# Fitting a helical minibinder to an archaeal DUF190 protein

An exposed set of β-strands poses a mixed chemical problem. Its nonpolar side chains are worth burying, but the charges and backbone groups among them give up water only at a cost. Our target, a DUF190 domain-containing protein from Archaea, presents such a surface, bordered by loops and a helix.

Target sequence: MNKIRTGALISFKVAGKNNHTKINRFCRDFYGYNDKSNKGKYIYKRDGFLNRYPHIKVQRGLIIIRIEDAEEIITLLEKYDAEIFMREIILLHADTEALNRSLNEKHTKKHMLNELE

Starting binder, 69 residues in three helices: SEEERRQWEALFAVLRSLLQALRQGELSEEDQPIVAGIMEQALQEADPENRPEVQRLLDEFREVRRRLS

Backbone model:
């Protein structure tokens, strides 16, 4: 049951203090957003890049992911010129369970999406 | 909500782990201000229920940092 004992703690801040459009675009692309249609009658959740990976969103700009996913996430963050702090941490039992649940969901979606790509 | 409760549990576990890393000499001088910033952001965003513990952790982090400098 507890197959994940360590994780990657990643803290990031997108460089662009004078470019609010860049920061907002990053947040929408990375975290996702709610898309309103038909004059706000419908709200659609648009998944972000982070939704492709099992993760725990600890706070804005601070996440826990699997170690094996860290390189891909860091590479994306570097494309947005993010300031990045990363540390391996020992996961609490509850965090391990949360990542395992997200992993099961991502395996199903990844399998289907790989067939479409 | 249950999701907010889990997020705060995860945050506290992270903050406690980072404080312990400082105590054990495992945080570089370069990383210490970054970690302080993580705690300061948590304090800024904390509701009244969670704010006292975040403040306690930040105060302890600052005190340990001061003794190391």
């Amino acid at each position: 049951m507890n197959k994940i004992r360590t994780g990657a703690l990643i803290s990031f801040k997108v460089a662009g203090k004078n470019n609010h459009t860049k920061i907002n675009r990053f947040c929408r692309d990375f975290y996702g957003y709610n898309d309103k249609s038909n004059k706000g009658k419908y709200i659609y959740k648009r998944d972000g890049f982070l939704n492709r990976y099992p993760h725990i969103k600890v706070q804005r700009g601070l996440i826990i992911i699997r170690i094996e996913d860290a390189e891909e996430i860091i590479t994306l963050l570097e494309k947005y010129d993010a300031e990045i702090f990363m540390r391996e941490i020992i996961l609490l039992h509850a965090d391990t369970e949360a990542l395992n649940r997200s992993l099961n969901e991502k395996h199903t979606k990844k399998h289907m999406l790989n067939e479409l790509e | 909500s249950e999701e907010e409760r889990r997020q705060w549990e995860a945050l506290f576990a992270v903050l406690r782990s980072l404080l312990q890393a400082l105590r054990q000499g495992e945080l570089s001088e370069e990383d210490q201000p970054i970690v302080a910033g993580i705690m300061e952001q948590a304090l800024q965003e904390a509701d009244p229920e969670n704010r006292p513990e975040v403040q306690r952790l930040l105060d302890e982090f600052r005190e340990v940092r001061r003794r190391l400098s």

Every complex here is a computed model, so structures and binding outcomes alike are predictions rather than measurements.

At the start, binder helix 1 lays Leu11, Val14 and Leu18 across target Val58 and Leu9. Helix 2 covers target Phe85, Leu62 and Gln59, and Glu26 in the connecting loop pairs with target Arg87. Each mutant is made from, and compared with, the working design, meaning the best so far.

## Helix 2 and the connecting loop

The first mutant is I38T + A42V, and predicted binding deteriorates sharply. Binder Ile38 rests against target Leu62 and Phe85 while its backbone hydrogen-bonds to Gln59, which binder Ala42 only grazes. The mutant cannot be placed reliably. Threonine probably puts a hydroxyl into a nonpolar contact, though the bulkier valine may contribute.

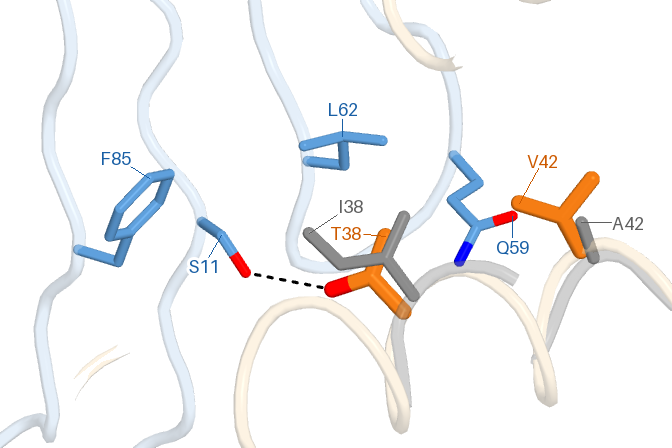
I38T + A42V, with old side chains in gray, new ones in orange, and target Ser11, Gln59, Leu62 and Phe85 in blue. Here and below, any dashes link polar atoms that lie close in one sampled model; only those that persist from model to model count as bonds in the text.

Against the working design, V35I + E45K is predicted to give a far poorer binder. On helix 2, Val35 lightly touches target Phe85 and Glu45 lightly touches target Gln59. No dependable pose survives, which such faint contacts hardly explain. One possibility is repulsion between the new lysine and nearby target Arg60.

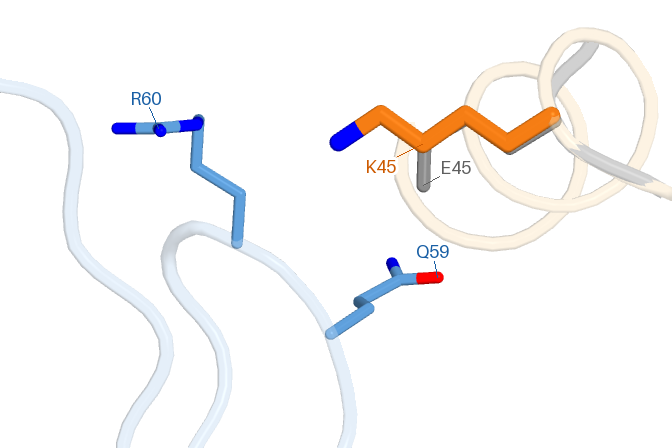
E45K overlaid on the earlier pose, beside target Gln59 and Arg60.

The model says A13V + E26K greatly weakens the interface. Ala13 on helix 1 sits against target Leu92, and binder Glu26 forms the salt bridge to target Arg87. The mutant has no credible placement. Turning an attractive charge pair into a repulsive one is a likely cause, although the valine's effect cannot be separated.

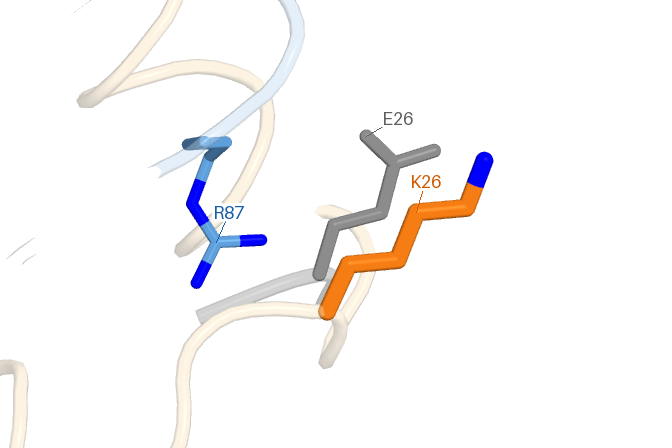
E26K beside target Arg87.

## Around helices 2 and 3

Predicted binding by Q44E + R67A surpasses that of the working design. Neither binder position, 44 on helix 2 or 67 on helix 3, holds a steady target contact before or after. Elsewhere, binder Leu18 gains packing against target Phe85. The contacts do not show why, though a more negative binder may suit this site's arginines. Both mutations are carried forward.

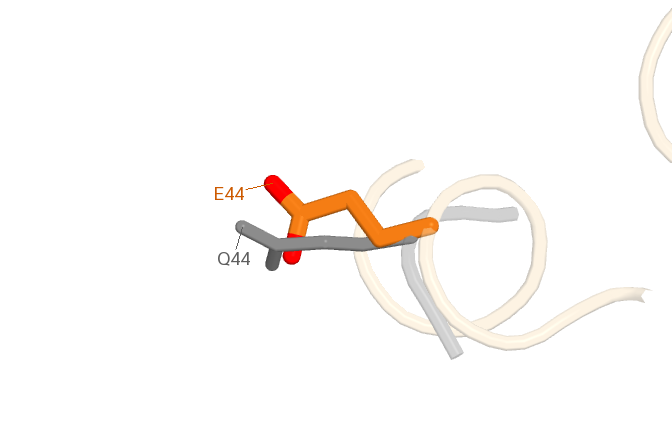
Q44E, with no target residue near enough to draw.

I read the prediction for R6Q + I38V as a large loss for binding. Arg6 on helix 1 merely brushes target Ala94, whereas binder Ile38 lies against target Leu62 and bonds through its backbone to Gln59. The mutant's placement is uncertain. Valine, like threonine, is branched but shorter than isoleucine, so reach may matter here, though neither was tried alone.

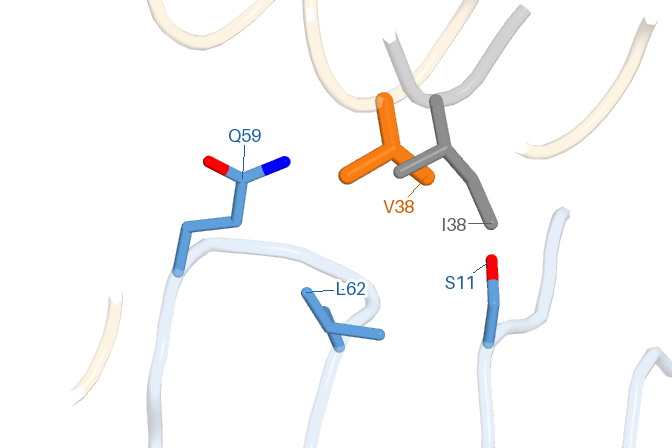
I38V among target Ser11, Gln59 and Leu62.

In the Q41F + E45M mutant, modelled recognition of the target is far poorer. Binder Gln41 lies along target Gln59 and hydrogen-bonds to the Arg60 backbone, with binder Glu45 at the fringe. No reliable complex emerges. Large nonpolar side chains on this stretch of helix 2 plausibly make poor partners for a polar edge.

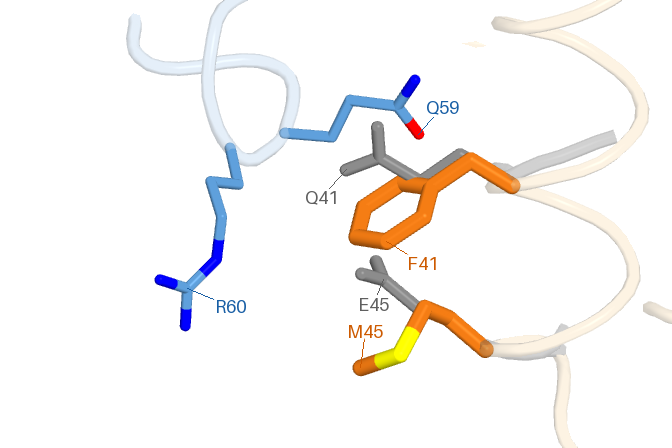
Q41F + E45M overlaid on the earlier pose, beside target Gln59 and Arg60.

## The strand surface around target Leu9, Val58 and Phe85

Next is V14A + L27H, and predicted binding deteriorates. On helix 1, Ala14 still touches target Leu9 as valine did, and the loop's His27 reaches target Arg87 where leucine had no steady partner. Binder Ser17 also meets target Ile89, but binder Leu18 loses target Phe85. The added contacts apparently fail to repay thinner nonpolar packing.

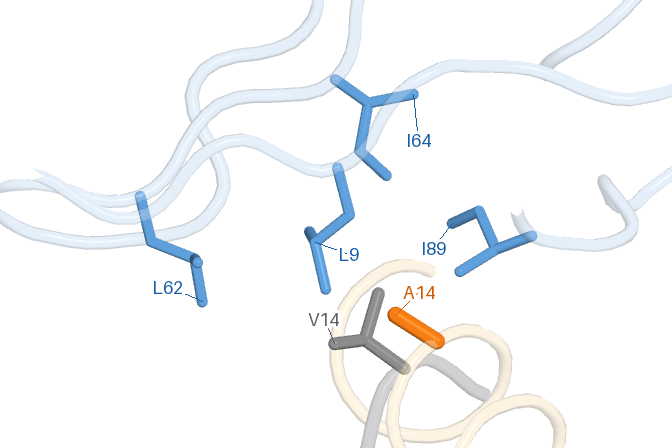
V14A among target Leu9, Leu62, Ile64 and Ile89.

Against the working design, A21W + D31I is predicted to give a poorer binder. Ala21 on helix 1 originally skims target Arg87, and Asp31 on helix 2 rests on target Phe85. The mutant docks differently, with Trp21 on target Gln59 and Ile31 on target Val58. Added bulk and nonpolar surface may favor this other arrangement over the original fit.

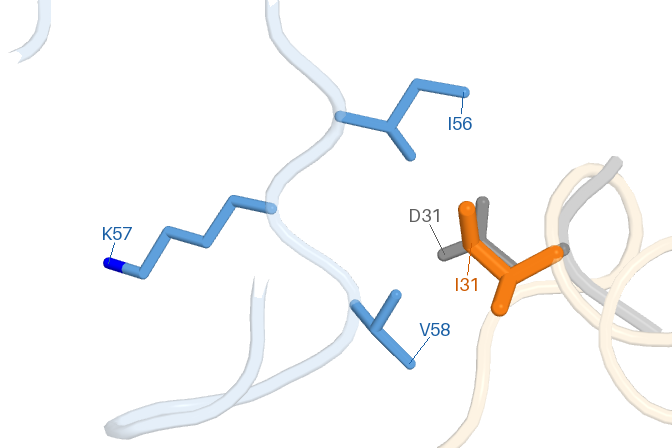
D31I near target Ile56, Lys57 and Val58, with the earlier binder overlaid on the mutant's pose.

The model says L18F + D31K severely weakens the interface. Binder Leu18 spans target Leu9 and Phe85, sharing the latter with binder Asp31. The pose changes again: Phe18 lands on target Leu62, while Lys31 lies against target Val58 and hydrogen-bonds to the Lys57 backbone. A rigid ring may not fit leucine's space, and the charge reversal could also unsettle the pose.

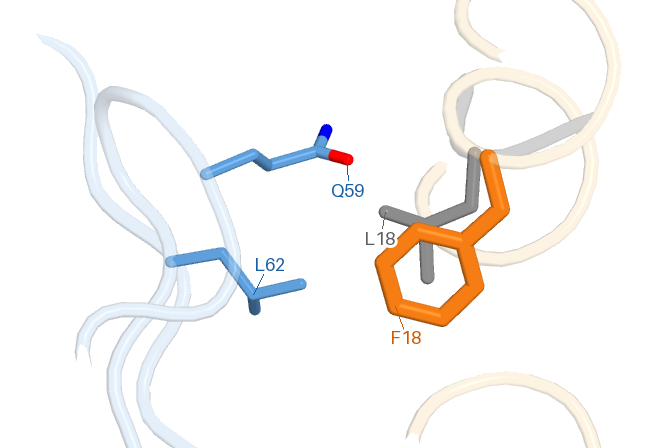
L18F near target Gln59 and Leu62, with the earlier binder overlaid on the mutant's pose.

Computed binding by D31T + I34L trails far behind that of the working design. Both original helix 2 residues press on target Phe85. In a rearranged complex, Thr31 meets target Val58 and Leu34 meets target Ile56, Ile64 and Asp95. Each replacement of binder Asp31 comes with a different pose, suggesting that it helps position the binder, although it never changes alone.

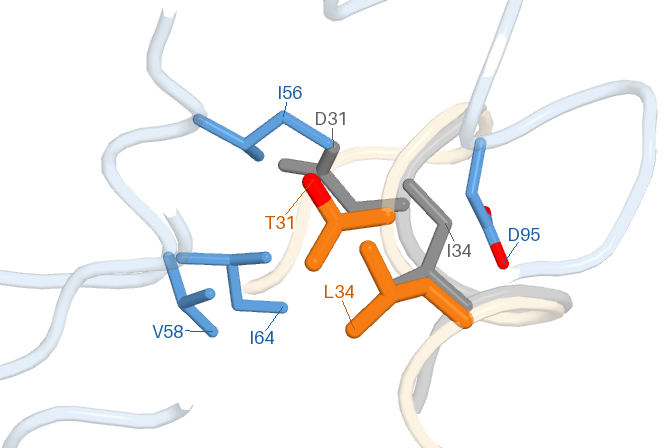
D31T + I34L near target Ile56, Val58, Ile64 and Asp95, with the earlier binder overlaid on the mutant's pose.

As I see it, E9F + L11F is a heavy predicted loss. On helix 1, Glu9 scarcely reaches target Leu92, while Leu11 nestles against target Val58. The mutant finds no convincing pose. Phenylalanine keeps position 11 nonpolar but may be too bulky there, and a ring at position 9 probably has little to cover.

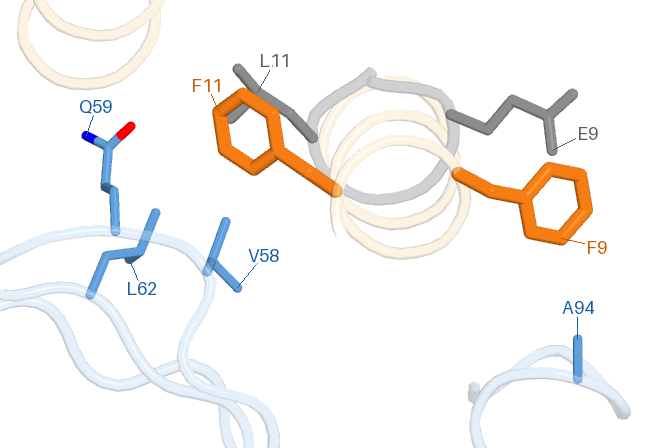
E9F + L11F with target Val58, Gln59, Leu62 and Ala94.

## The strands and their exposed backbone

In the E30R + Q41D mutant, predicted recognition of the target is better. The loop's Glu30 has no steady partner, but Arg30 hydrogen-bonds to the backbone of target Ile84, and binder Ile34 gains packing on target Glu83. Asp41 gives up glutamine's bond to the target Arg60 backbone and only grazes Gln59, so that bond is dispensable in this setting. Arginine, a long hydrogen-bond donor, suits an exposed carbonyl, while aspartate keeps position 41 polar. Either could account for the gain, and both are carried forward.

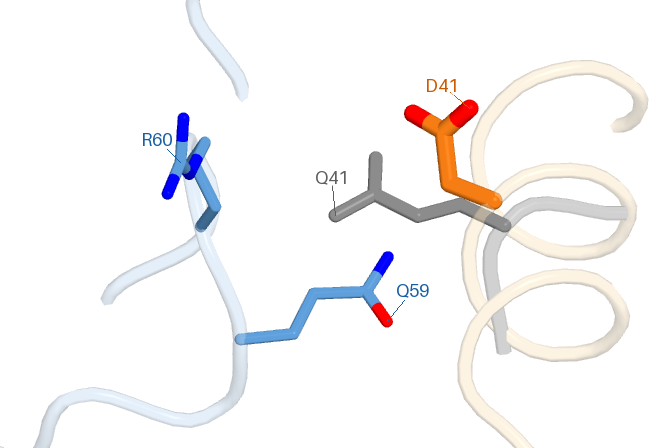
Q41D beside target Gln59 and Arg60.

With Q7Y + E9M, predicted binding deteriorates steeply. Gln7 on helix 1 hydrogen-bonds to the backbone of target Val58, while binder Glu9 is marginal to target Leu92. The mutant has no trustworthy pose. Tyrosine probably cannot put its hydroxyl where the amide sits, though losing the charge at position 9 may also count.

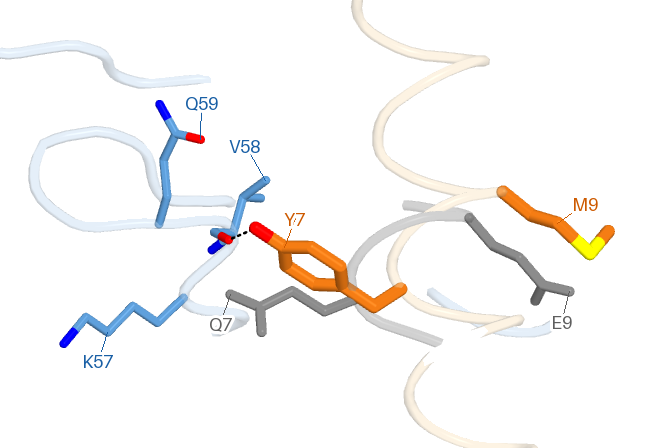
Q7Y + E9M with target Lys57, Val58 and Gln59.

Against the working design, I34T + A42L is expected to give a much poorer binder. Binder Ile34 covers target Glu83 and Phe85, and binder Ala42 just reaches target Gln59. The mutant's position is unresolved. Since the leucine mutant at 34 also fares badly, isoleucine's shape may matter along with its nonpolar character. Crowding at 42 is another candidate.

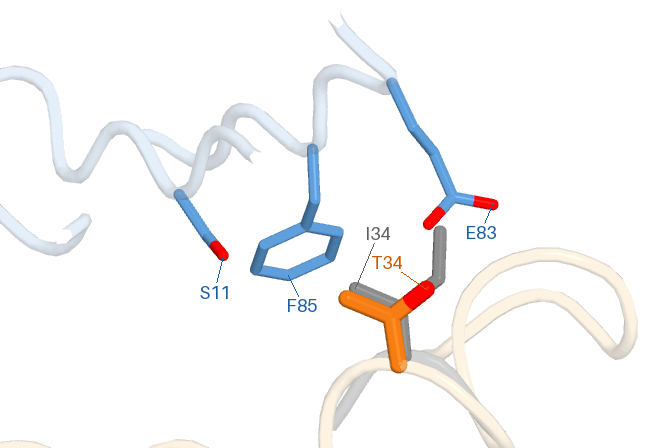
I34T overlaid on the earlier pose, with target Ser11, Glu83 and Phe85.

The model says L11Y + L18E drastically weakens the interface. These helix 1 leucines cover target Val58, Leu9 and Phe85, and no reliable pose remains without them. Glutamate would have to shed water to sit among nonpolar groups, a likely penalty, while tyrosine again brings a ring to position 11.

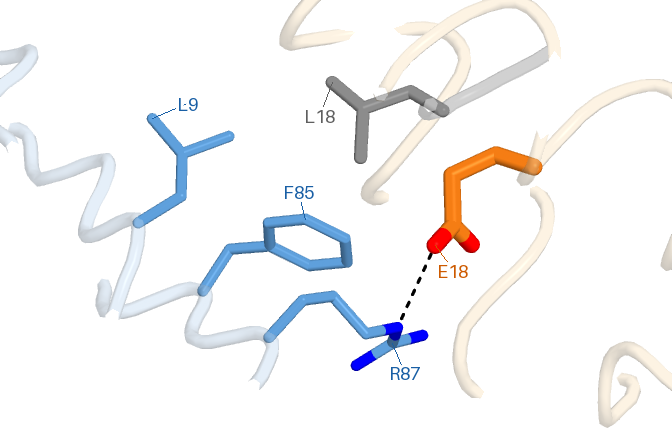
L18E among target Leu9, Phe85 and Arg87.

Predicted binding by A21E + I34E falls far short of the working design's. Binder Glu21 turns alanine's faint touch on target Arg87 into a salt bridge, but binder Glu26 loses its own. Glu34 keeps target Phe85 and leaves Glu83. Binder Leu18 and Leu27 come off Phe85, with Leu27 moving to Arg87, while binder Ile38 picks up the ring. The salt bridge is merely traded, and a carboxylate near target Phe85 and Glu83 is probably costly.

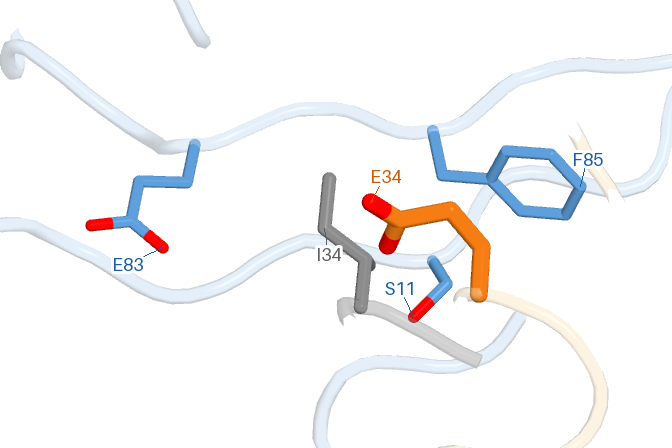
I34E with target Ser11, Glu83 and Phe85.

## Helix 1 and its surroundings

I read the prediction for A10T + A13H as a gain for binding. Binder Ala10 only skims target Val58, Leu92 and Asp95, whereas Thr10 packs against Val58 and Asp95 and hydrogen-bonds to the latter. His13 keeps alanine's contact with target Leu92 and adds a hydrogen bond to the Ile90 backbone. Farther off, binder Glu45 gains a salt bridge to target Arg60. Both new side chains combine packing surface with a polar group, which seems to suit this mixed boundary. They are carried forward together, their separate contributions unknown.

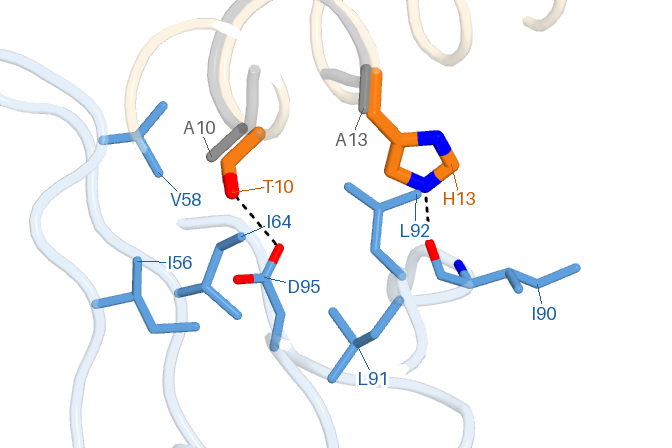
A10T + A13H with target residues including Val58, Ile90, Leu92 and Asp95.

In the L11F + L18Y mutant, computed recognition of the target is far poorer. Binder Leu11 on target Val58 and binder Leu18 on target Leu9 and Phe85 both give way to rings, and no clear pose results. Every mutant with an aromatic at either position fares badly, suggesting that these spaces favor leucine's smaller, branched shape.

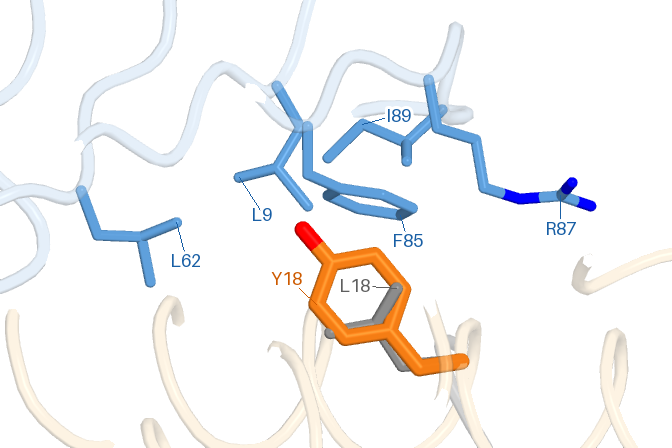
L18Y overlaid on the earlier pose, among target Leu9, Leu62, Phe85, Arg87 and Ile89.

With F12V + L68A, predicted binding stays about the same. Neither position 12 on helix 1 nor position 68 on helix 3 steadily touches the target, before or after, which probably explains the tolerance. Binder Val14 picks up target Val58 without evident benefit, and the mutations are not kept.

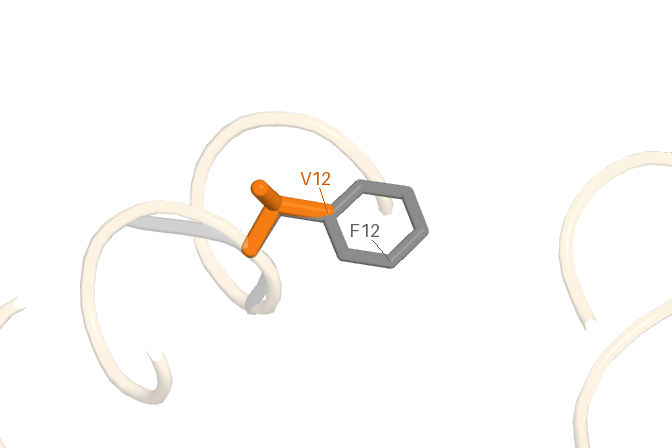
F12V, with no target residue near enough to draw.

## The interface as a whole

The best design overall carries A10T + A13H + E30R + Q41D + Q44E + R67A. It is predicted to bind far better than the starting design, and its interface is modelled with confidence.

Final sequence: SEEERRQWETLFHVLRSLLQALRQGELSERDQPIVAGIMEDALEEADPENRPEVQRLLDEFREVRRALS

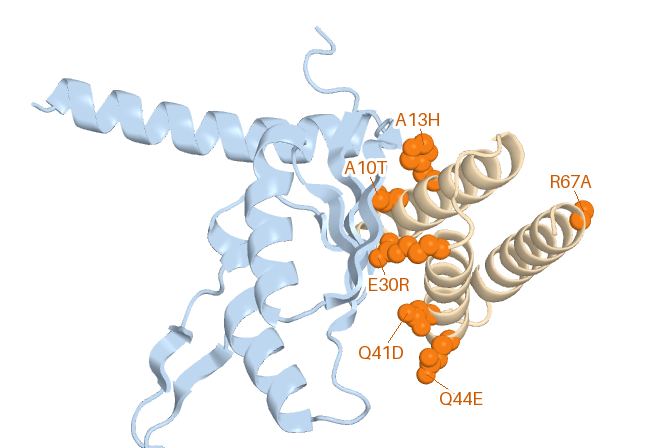
The whole final complex, with the target in pale blue, the binder in pale orange and side chains that differ from the start as orange spheres.

Because the mutations come in pairs, preferences at single positions remain inferences. The predictions favor an aliphatic center: binder Leu11, Val14 and Leu18 over target Val58, Leu9 and Phe85, binder Ile34 and Val35 on Phe85, and binder Ile38 against target Ser11 and Leu62. Binder Leu27 and Asp31 also flank the Phe85 ring, and the aspartate appears to help preserve the pose.

Around that center, they favor polar side chains with specific partners. Binder Thr10 bonds to target Asp95, binder His13 and Arg30 reach the target backbone at Ile90 and Ile84, and binder Glu26 and Glu45 pair with target Arg87 and Arg60. Binder Gln7 also looks worth keeping, and position 41 accepts a short acidic residue.

The predictions argue against aromatic rings at binder positions 11 and 18, shorter side chains at 14, 34 and 38, added bulk at 42, new carboxylates in the nonpolar center, and lysines facing the target's arginines. What they favor is closely fitted aliphatic packing, edged with hydrogen bonds and complementary charge.